User: The target is heat shock protein 15 from Bacteroidota: MRLDKFLWSVRLFKTRSIATDECKKSRVKVNGLIAKPSKEINNSDIIEIKYHLYTKTIRIIAIPTQRISAKLVNDFILDITPVEEYAKLDMIRENTSTYKPKWKGRPTKKDRRNIDEFFTNLPKN

The starting minibinder is: SEEEDEKELRRAKEMFNLLMYMIEVEAEEEEESEIVIEDEYNEYIINFFEYSERLRERLRRLRSQ

Computed backbone of the complex, before any changes:
């Protein structure tokens, strides 16, 4: 299976296009080497993914045939990320202002579309 | 203009807080950790921090003149 398809299938990226782009940006390593989106992955491979300010490290347990549900993700990957990386996430959350929405219900489909539209269309310059 | 960049930075922060709220709700609905749900949206999070940093940098330049 291609690296980009695998990353999307195990829910490490929302879409295949995002997974492909992150590989092209040299943000993904396989067994310590920056990998192209087309890299063939194998069981027991170690994947490092550079997110914002932290790097996730996983080991492949199994290769799915299709995108899996969130409940099943841990059947296919083992998270071996160092604890200090997760501490960086806590620091990021502390530096972001908290906002309690005025809404008393769960986000609507319109809210989710507005989020997708906003973050997909951000200027890249 | 400086006022437009300030308004856009506020708007970006508001949208980011809404994203984080949505992630909390999805994690609760799926009975899964926020980190697992958050990983799906990491591209949005990266784009936010890059965009907000560009806006902050522009504002710093304008205010130092």
């Amino acid at each position: 299976m291609r690296l980009d398809k695998f990353l999307w299938s195990v829910r490490l990226f929302k879409t295949r296009s995002i997974a492909t782009d992150e590989c092209k940006k040299s943000r993904v390593k396989v067994n310590g080497l920056i990998a192209k989106p087309s890299k063939e992955i194998n069981n027991s491979d170690i994947i490092e993914i550079k997110y914002h300010l932290y790097t996730k490290t996983i080991r492949i347990i199994a290769i799915p045939t299709q995108r899996i549900s969130a409940k099943l993700v841990n059947d296919f990957i083992l998270d071996i990320t160092p604890v200090e990386e997760y501490a960086k996430l806590d620091m990021i959350r502390e530096n972001t202002s908290t906002y309690k929405p005025k809404w008393k219900g769960r986000p609507t489909k319109k809210d989710r579309r507005n989020i997708d539209e906003f973050f997909t269309n951000l200027p890249k310059n | 203009s400086e006022e437009e960049d300030e308004k856009e930075l506020r708007r970006a922060k508001e949208m980011f807080n809404l994203l984080m709220y949505m992630i909390e709700v999805e994690a609760e609905e799926e009975e899964e950790s926020e980190i697992v749900i958050e990983d799906e949206y990491n591209e949005y999070i990266i784009n936010f921090f890059e965009y907000s940093e560009r806006l902050r940098e522009r504002l710093r330049r304008l205010r130092s003149q």

What is the site like?

Advisor: It spans target loops around Lys14, His52 and Trp103 and helical stretches around Ile92 and Phe119. The starting binder has no reliable placement. Every structure and outcome here is computed, not measured.

User: How would binding shift if the binder took on tyrosine in place of Phe16, valine in place of Tyr41, glutamine in place of Ile46 and phenylalanine in place of Glu50?

Advisor: It would likely weaken. Neither design is placed reliably, so contacts cannot say why. The start remains the baseline, the design each candidate builds on.

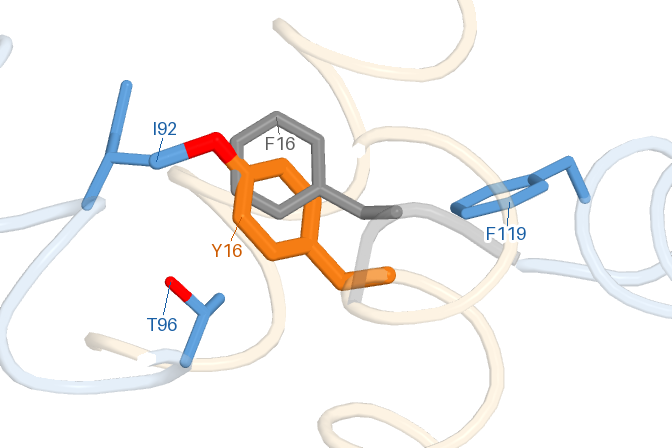
Tyrosine in place of Phe16 near target Ile92, Thr96 and Phe119, with the old side chain gray, the new orange and target residues blue. In every panel, a dashed line is a polar contact in that particular model; the description keeps to bonds found in a majority of the models.

User: Briefly: proline in place of Glu26, leucine in place of Glu30 and arginine in place of Phe49?

Advisor: They impair predicted binding, and placement stays uncertain. Proline may disrupt the binder's first helix, but its effect is not isolated.

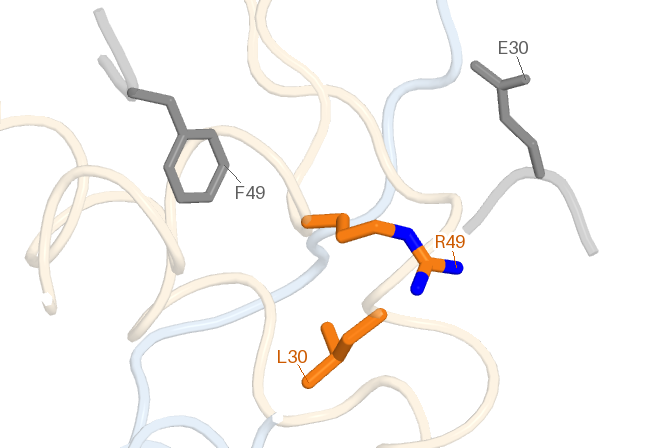
Arginine in place of Phe49 and leucine in place of Glu30, with the old binder overlaid.

User: Explain how glutamate in place of Val25, lysine in place of Glu26, leucine in place of Ile35 and phenylalanine in place of Asn42 change binding.

Advisor: They erode predicted binding, with no dependable contacts to explain it. The baseline stays.

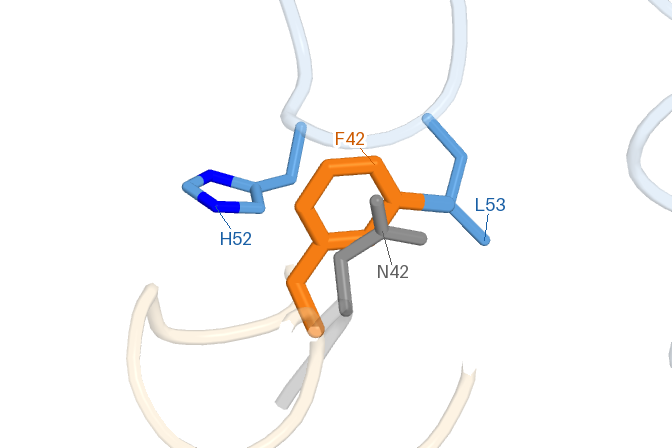
Phenylalanine in place of Asn42 near target His52 and Leu53.

User: True or false: glutamate in place of Arg11, tyrosine in place of Val25 and proline in place of Ile35 strengthen binding.

Advisor: True, predicted binding improves, and a definite pose emerges. In the binder's first helix, Tyr25 lies against target Gly105, Arg106 and Pro107, hydrogen-bonding to the Arg106 backbone. A broad ring plausibly covers this loop better than valine. Binder Glu11 grazes target Phe118, and binder Pro35 has no consistent partner, though either could contribute. All three swaps carry forward.

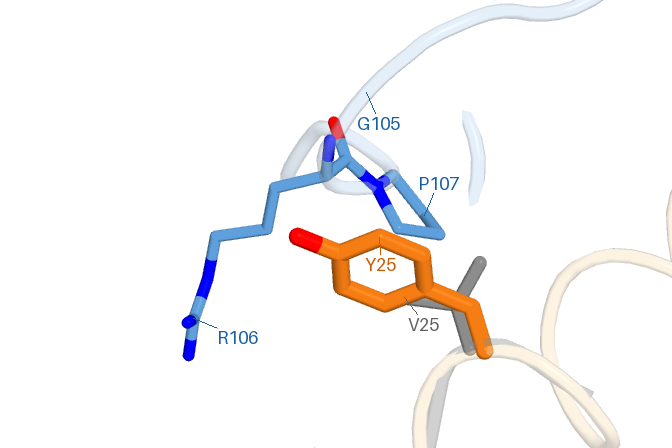
Tyrosine in place of Val25 near target Gly105, Arg106 and Pro107.

User: Would glutamine in place of Lys13 and lysine in place of Tyr44 give me a better binder?

Advisor: No, a predicted equivalent, so the baseline stays. Position 13 only brushes target Asn95 either way. In the second helix, lysine keeps tyrosine's packing against target Ile115, Asp116 and Phe119, trading a hydrogen bond to Asp116 for a salt bridge.

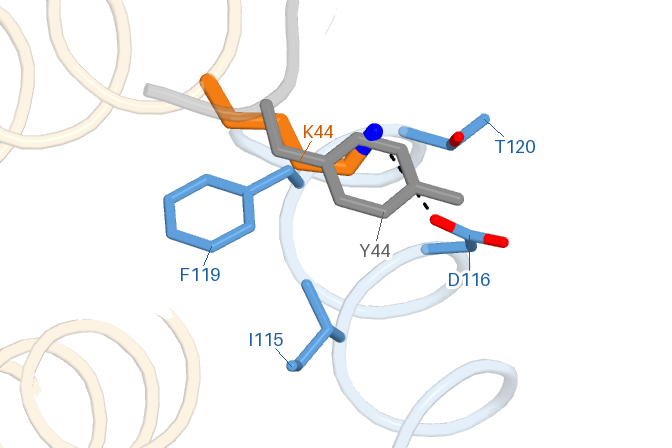
Lysine in place of Tyr44 near target Ile115, Asp116 and Phe119.

User: What is the expected effect of arginine in place of Ile37, again with lysine in place of Tyr44?

Advisor: Essentially none is expected, and neither is kept. The salt bridge recurs, while position 37 leaves target His52 and Arg27 and brings a positive charge near target Arg112. Any repulsion is not evident in the outcome.

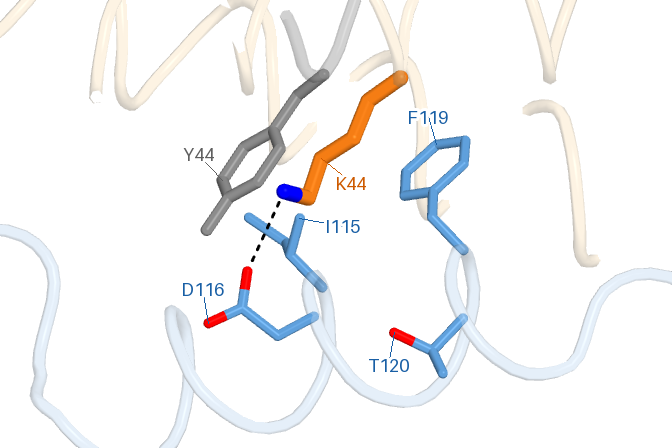
Lysine in place of Tyr44 beside target Asp116 and Thr120.

User: How would binding shift with leucine in place of Ala12, leucine in place of Glu34, methionine in place of Glu38 and glutamate in place of Asp39?

Advisor: It would probably strengthen greatly, making this the new baseline. Binder Leu12 reaches target Leu122 as well as Phe118. In the second helix, previously unengaged position 34 meets target Arg93. Position 38 trades a salt bridge with target Arg112 for hydrophobic packing on Leu53 and Ile92. Position 39 gives up target Lys50 and hydrogen-bonds to His52 and the backbone of His52 and Leu53. Added nonpolar burial and glutamate's longer reach may both help, but the pose also shifts, so no single swap earns the credit.

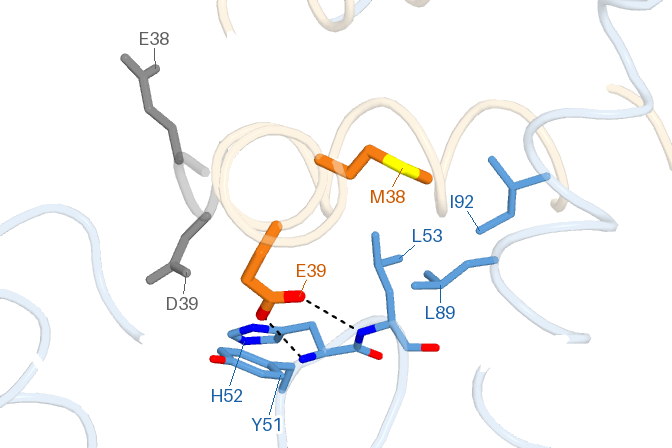
Glutamate in place of Asp39 and methionine in place of Glu38 near target His52, Leu53 and Ile92.

User: Briefly: phenylalanine in place of Leu18 and tyrosine in place of Glu40?

Advisor: They impair predicted binding. Position 18 keeps target Trp103 and Ile115 and adds Asp111, but neutral tyrosine cannot retain glutamate's salt bridge to target Lys14. Binder Glu30 loses its bridge there too, suggesting that this lysine favors acidic partners.

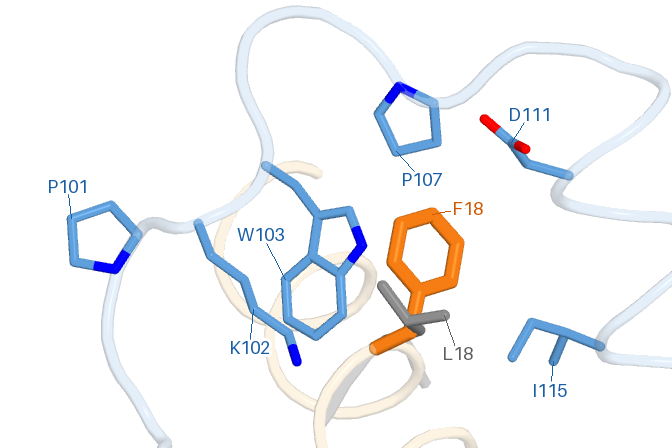
Phenylalanine in place of Leu18 near target Trp103, Asp111 and Ile115.

User: Explain what alanine in place of Asn17, alanine in place of Asn42 and glutamate in place of Arg61 do.

Advisor: They erode modelled binding. Position 17 loses target Thr96, position 42 still touches target His52 and Leu53, and position 61 remains unengaged. These small contact changes do not clearly explain the decline.

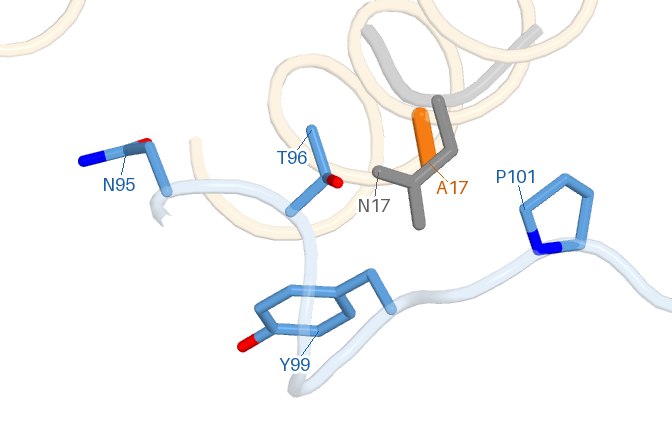
Alanine in place of Asn17 near target Thr96 and Tyr99.

User: True or false: arginine in place of Leu12 and aspartate in place of Leu18 strengthen binding.

Advisor: False; predicted binding gets much weaker. Position 12 loses target Leu122. Aspartate gains a salt bridge to target Lys102 but sits against Trp103 and Ile115. Pressing charges onto these nonpolar surfaces probably costs more in lost hydration than the bridge repays.

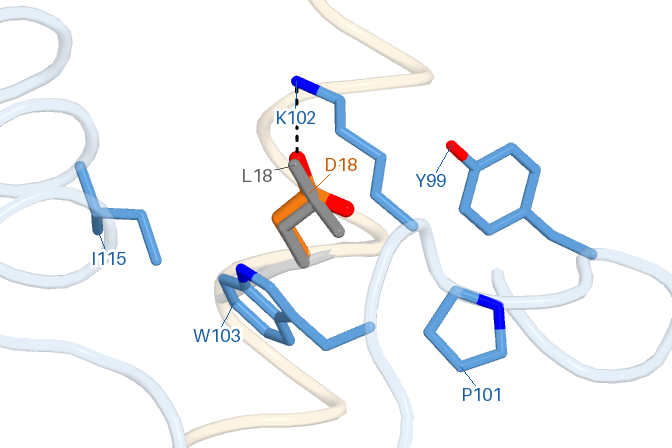
Aspartate in place of Leu18 near target Lys102, Trp103 and Ile115.

User: Would lysine in place of Glu11, alanine in place of Asn17 and phenylalanine in place of Tyr25 give me a better binder?

Advisor: No, a predicted equivalent, so the baseline holds. Lysine rests on target Phe118, and alanine here retains target Thr96 and Tyr99. Phenylalanine covers the same loop as tyrosine, suggesting that the ring matters more than the hydroxyl.

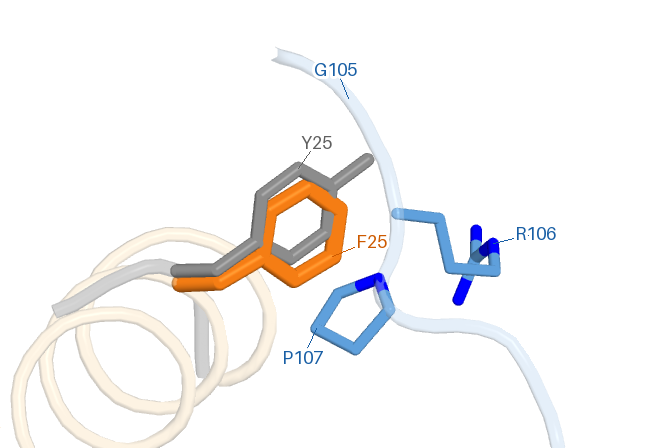
Phenylalanine in place of Tyr25 near target Gly105, Arg106 and Pro107.

User: What should I expect from alanine in place of Phe16 and histidine in place of Tyr41?

Advisor: Binding is expected to diminish sharply. Binder Phe16 spans target Asn95, Thr96 and Phe119, whereas alanine reaches only Thr96. Position 41 loses just a glancing touch on target Arg112, so the missing phenyl ring is the likelier cause.

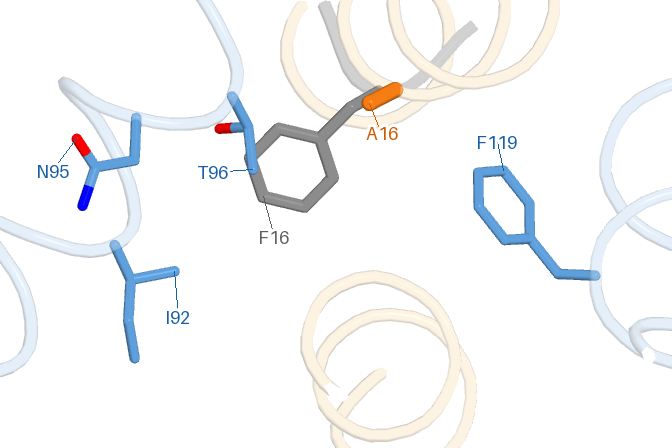
Alanine in place of Phe16 near target Asn95, Thr96 and Phe119.

User: How would binding shift with arginine in place of Leu34 and leucine in place of Glu39?

Advisor: It would likely weaken greatly. Arginine puts a like charge beside target Arg93. Leucine touches target Phe13 and Tyr51 but cannot make glutamate's hydrogen bonds to His52 and Leu53. Both changes plausibly hurt.

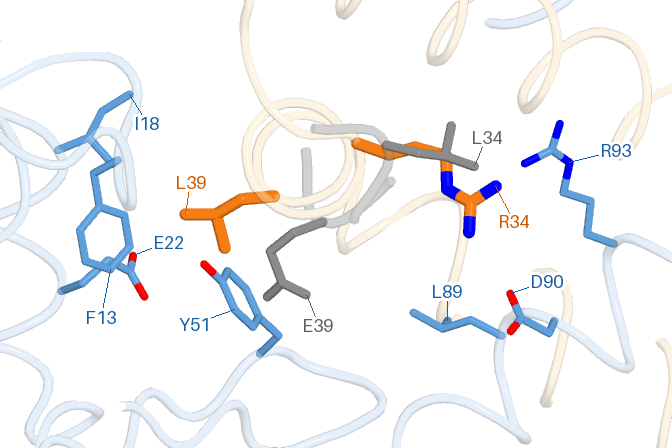
Leucine in place of Glu39 and arginine in place of Leu34 near target Phe13, Tyr51 and Arg93.

User: Briefly: isoleucine in place of Leu34, aspartate in place of Glu39 and threonine in place of Ile46?

Advisor: They severely impair predicted binding. Position 34 still meets target Arg93, but aspartate bonds to target Tyr54 and Lys56 instead of His52 and Leu53, and position 46 moves from target Leu53 to His52. Reach, and not just charge, may matter at 39, though lost hydrophobic packing at 46 could contribute.

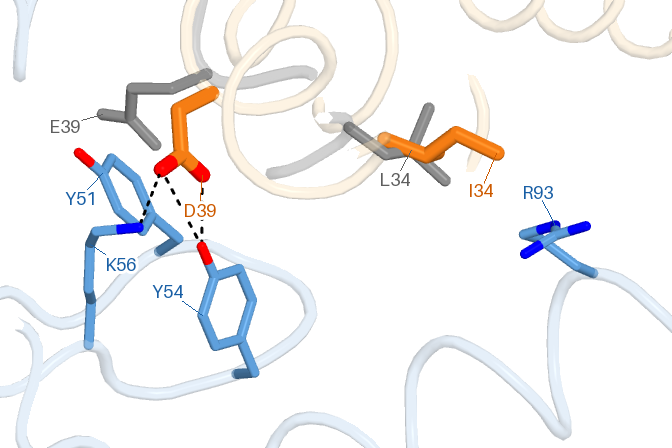
Aspartate in place of Glu39 and isoleucine in place of Leu34 near target Tyr54, Lys56 and Arg93.

User: Explain how proline in place of Asn17 and leucine in place of Val36 change binding.

Advisor: They boost predicted binding, and both join the baseline. Valine only skims target Arg11, Leu12 and Lys14, while the longer leucine settles on Phe13, plausibly burying more nonpolar surface. Proline keeps target Thr96 and loses Tyr99, while neighboring binder Phe16 gains target Ile92. Either swap could be responsible.

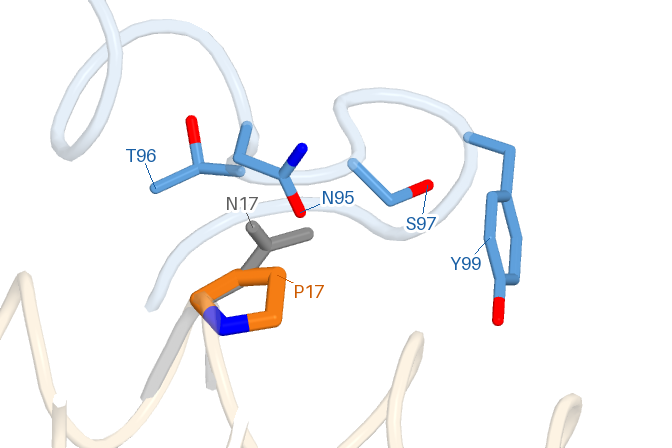
Proline in place of Asn17 near target Thr96 and Tyr99.

User: True or false: arginine in place of Glu11, isoleucine in place of Leu12, alanine in place of Glu14 and leucine in place of Ile46 strengthen binding.

Advisor: False; modelled binding gets weaker. Positions 11 and 46 keep their partners, but isoleucine misses target Leu122 and alanine scarcely reaches target Tyr99. Those losses may explain it.

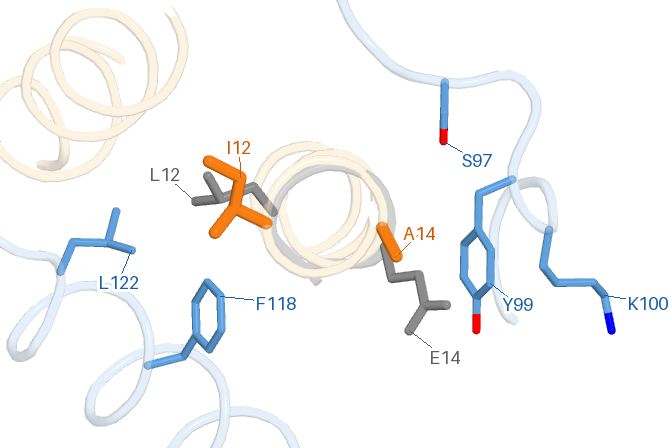
Isoleucine in place of Leu12 and alanine in place of Glu14 near target Tyr99, Phe118 and Leu122.

User: Would threonine in place of Glu14 and glutamate in place of Tyr51 give me a better binder?

Advisor: No, it is predicted to be worse. The shorter threonine loses target Tyr99. Position 51 still touches target Pro123, but binder Tyr44 and Arg54 lose hydrogen bonds to target Thr120 and Pro123, respectively, perhaps loosening the hold on the target's tail.

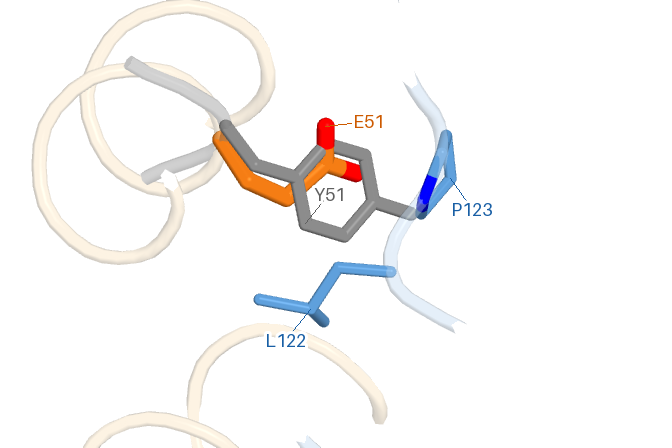
Glutamate in place of Tyr51 near target Leu122 and Pro123.

User: What is the expected effect of methionine in place of Pro35, serine in place of Asn42 and asparagine in place of Phe49?

Advisor: They are expected to diminish binding. Positions 35 and 42 keep their partners. Binder Phe49 rests against target Ile92 and Asn95, whereas the smaller, polar asparagine only grazes Ile92, making lost ring packing a plausible cause.

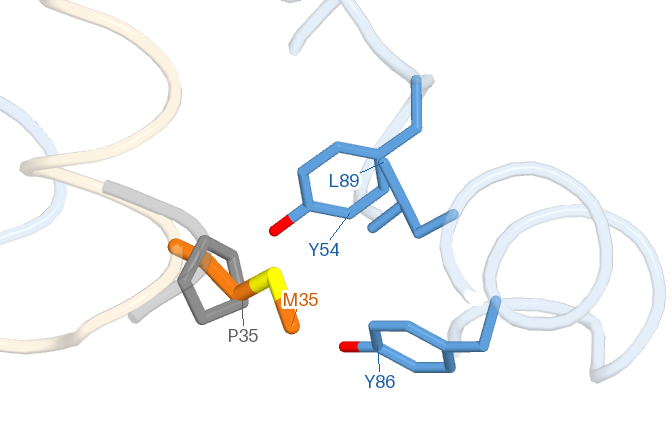
Methionine in place of Pro35 near target Tyr54, Tyr86 and Leu89.

User: Which design is best overall?

Advisor: The baseline that gains Pro17 and Leu36 has a confidently modelled interface and is predicted to bind far better than the start: SEEEDEKELRELKEMFPLLMYMIEYEAEEEEESLPLIMEEYNEYIINFFEYSERLRERLRRLRSQ

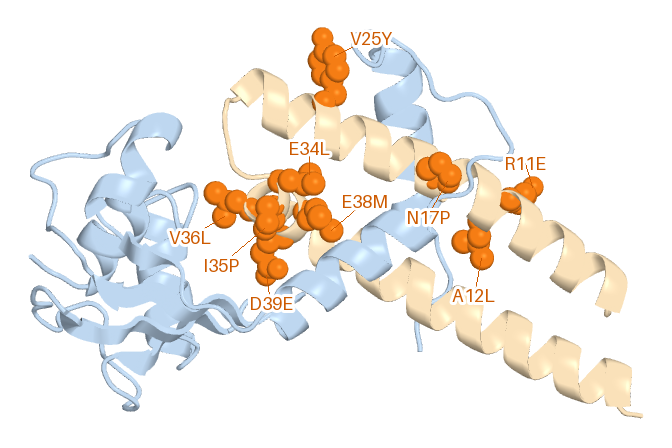
The final complex, with the target pale blue, the binder pale orange and side chains that differ from the start as orange spheres.

User: What does this target want from a binder?

Advisor: Swaps come in groups, so individual preferences are inferences. On the binder's first helix, the predictions favor nonpolar side chains: Leu12 against target Phe118 and Leu122, Phe16 between target Ile92 and Phe119, Leu18 against target Trp103 and Ile115, and an aromatic ring at 25 over the target's Gly105 loop. Position 14 seems to need enough length to reach target Tyr99.

On the second helix, they favor Glu39 hydrogen-bonding to the target's His52 loop, surrounded by hydrophobic binder residues Leu34, Leu36, Met38, Ile46 and Phe49, with an acid at 40 facing target Lys14.

They disfavor charges at binder positions 12 and 18, a positive charge at 34, small side chains at 16 and 49, and shortening or removing the acid at 39. A new salt bridge alone is no assurance of better predicted binding.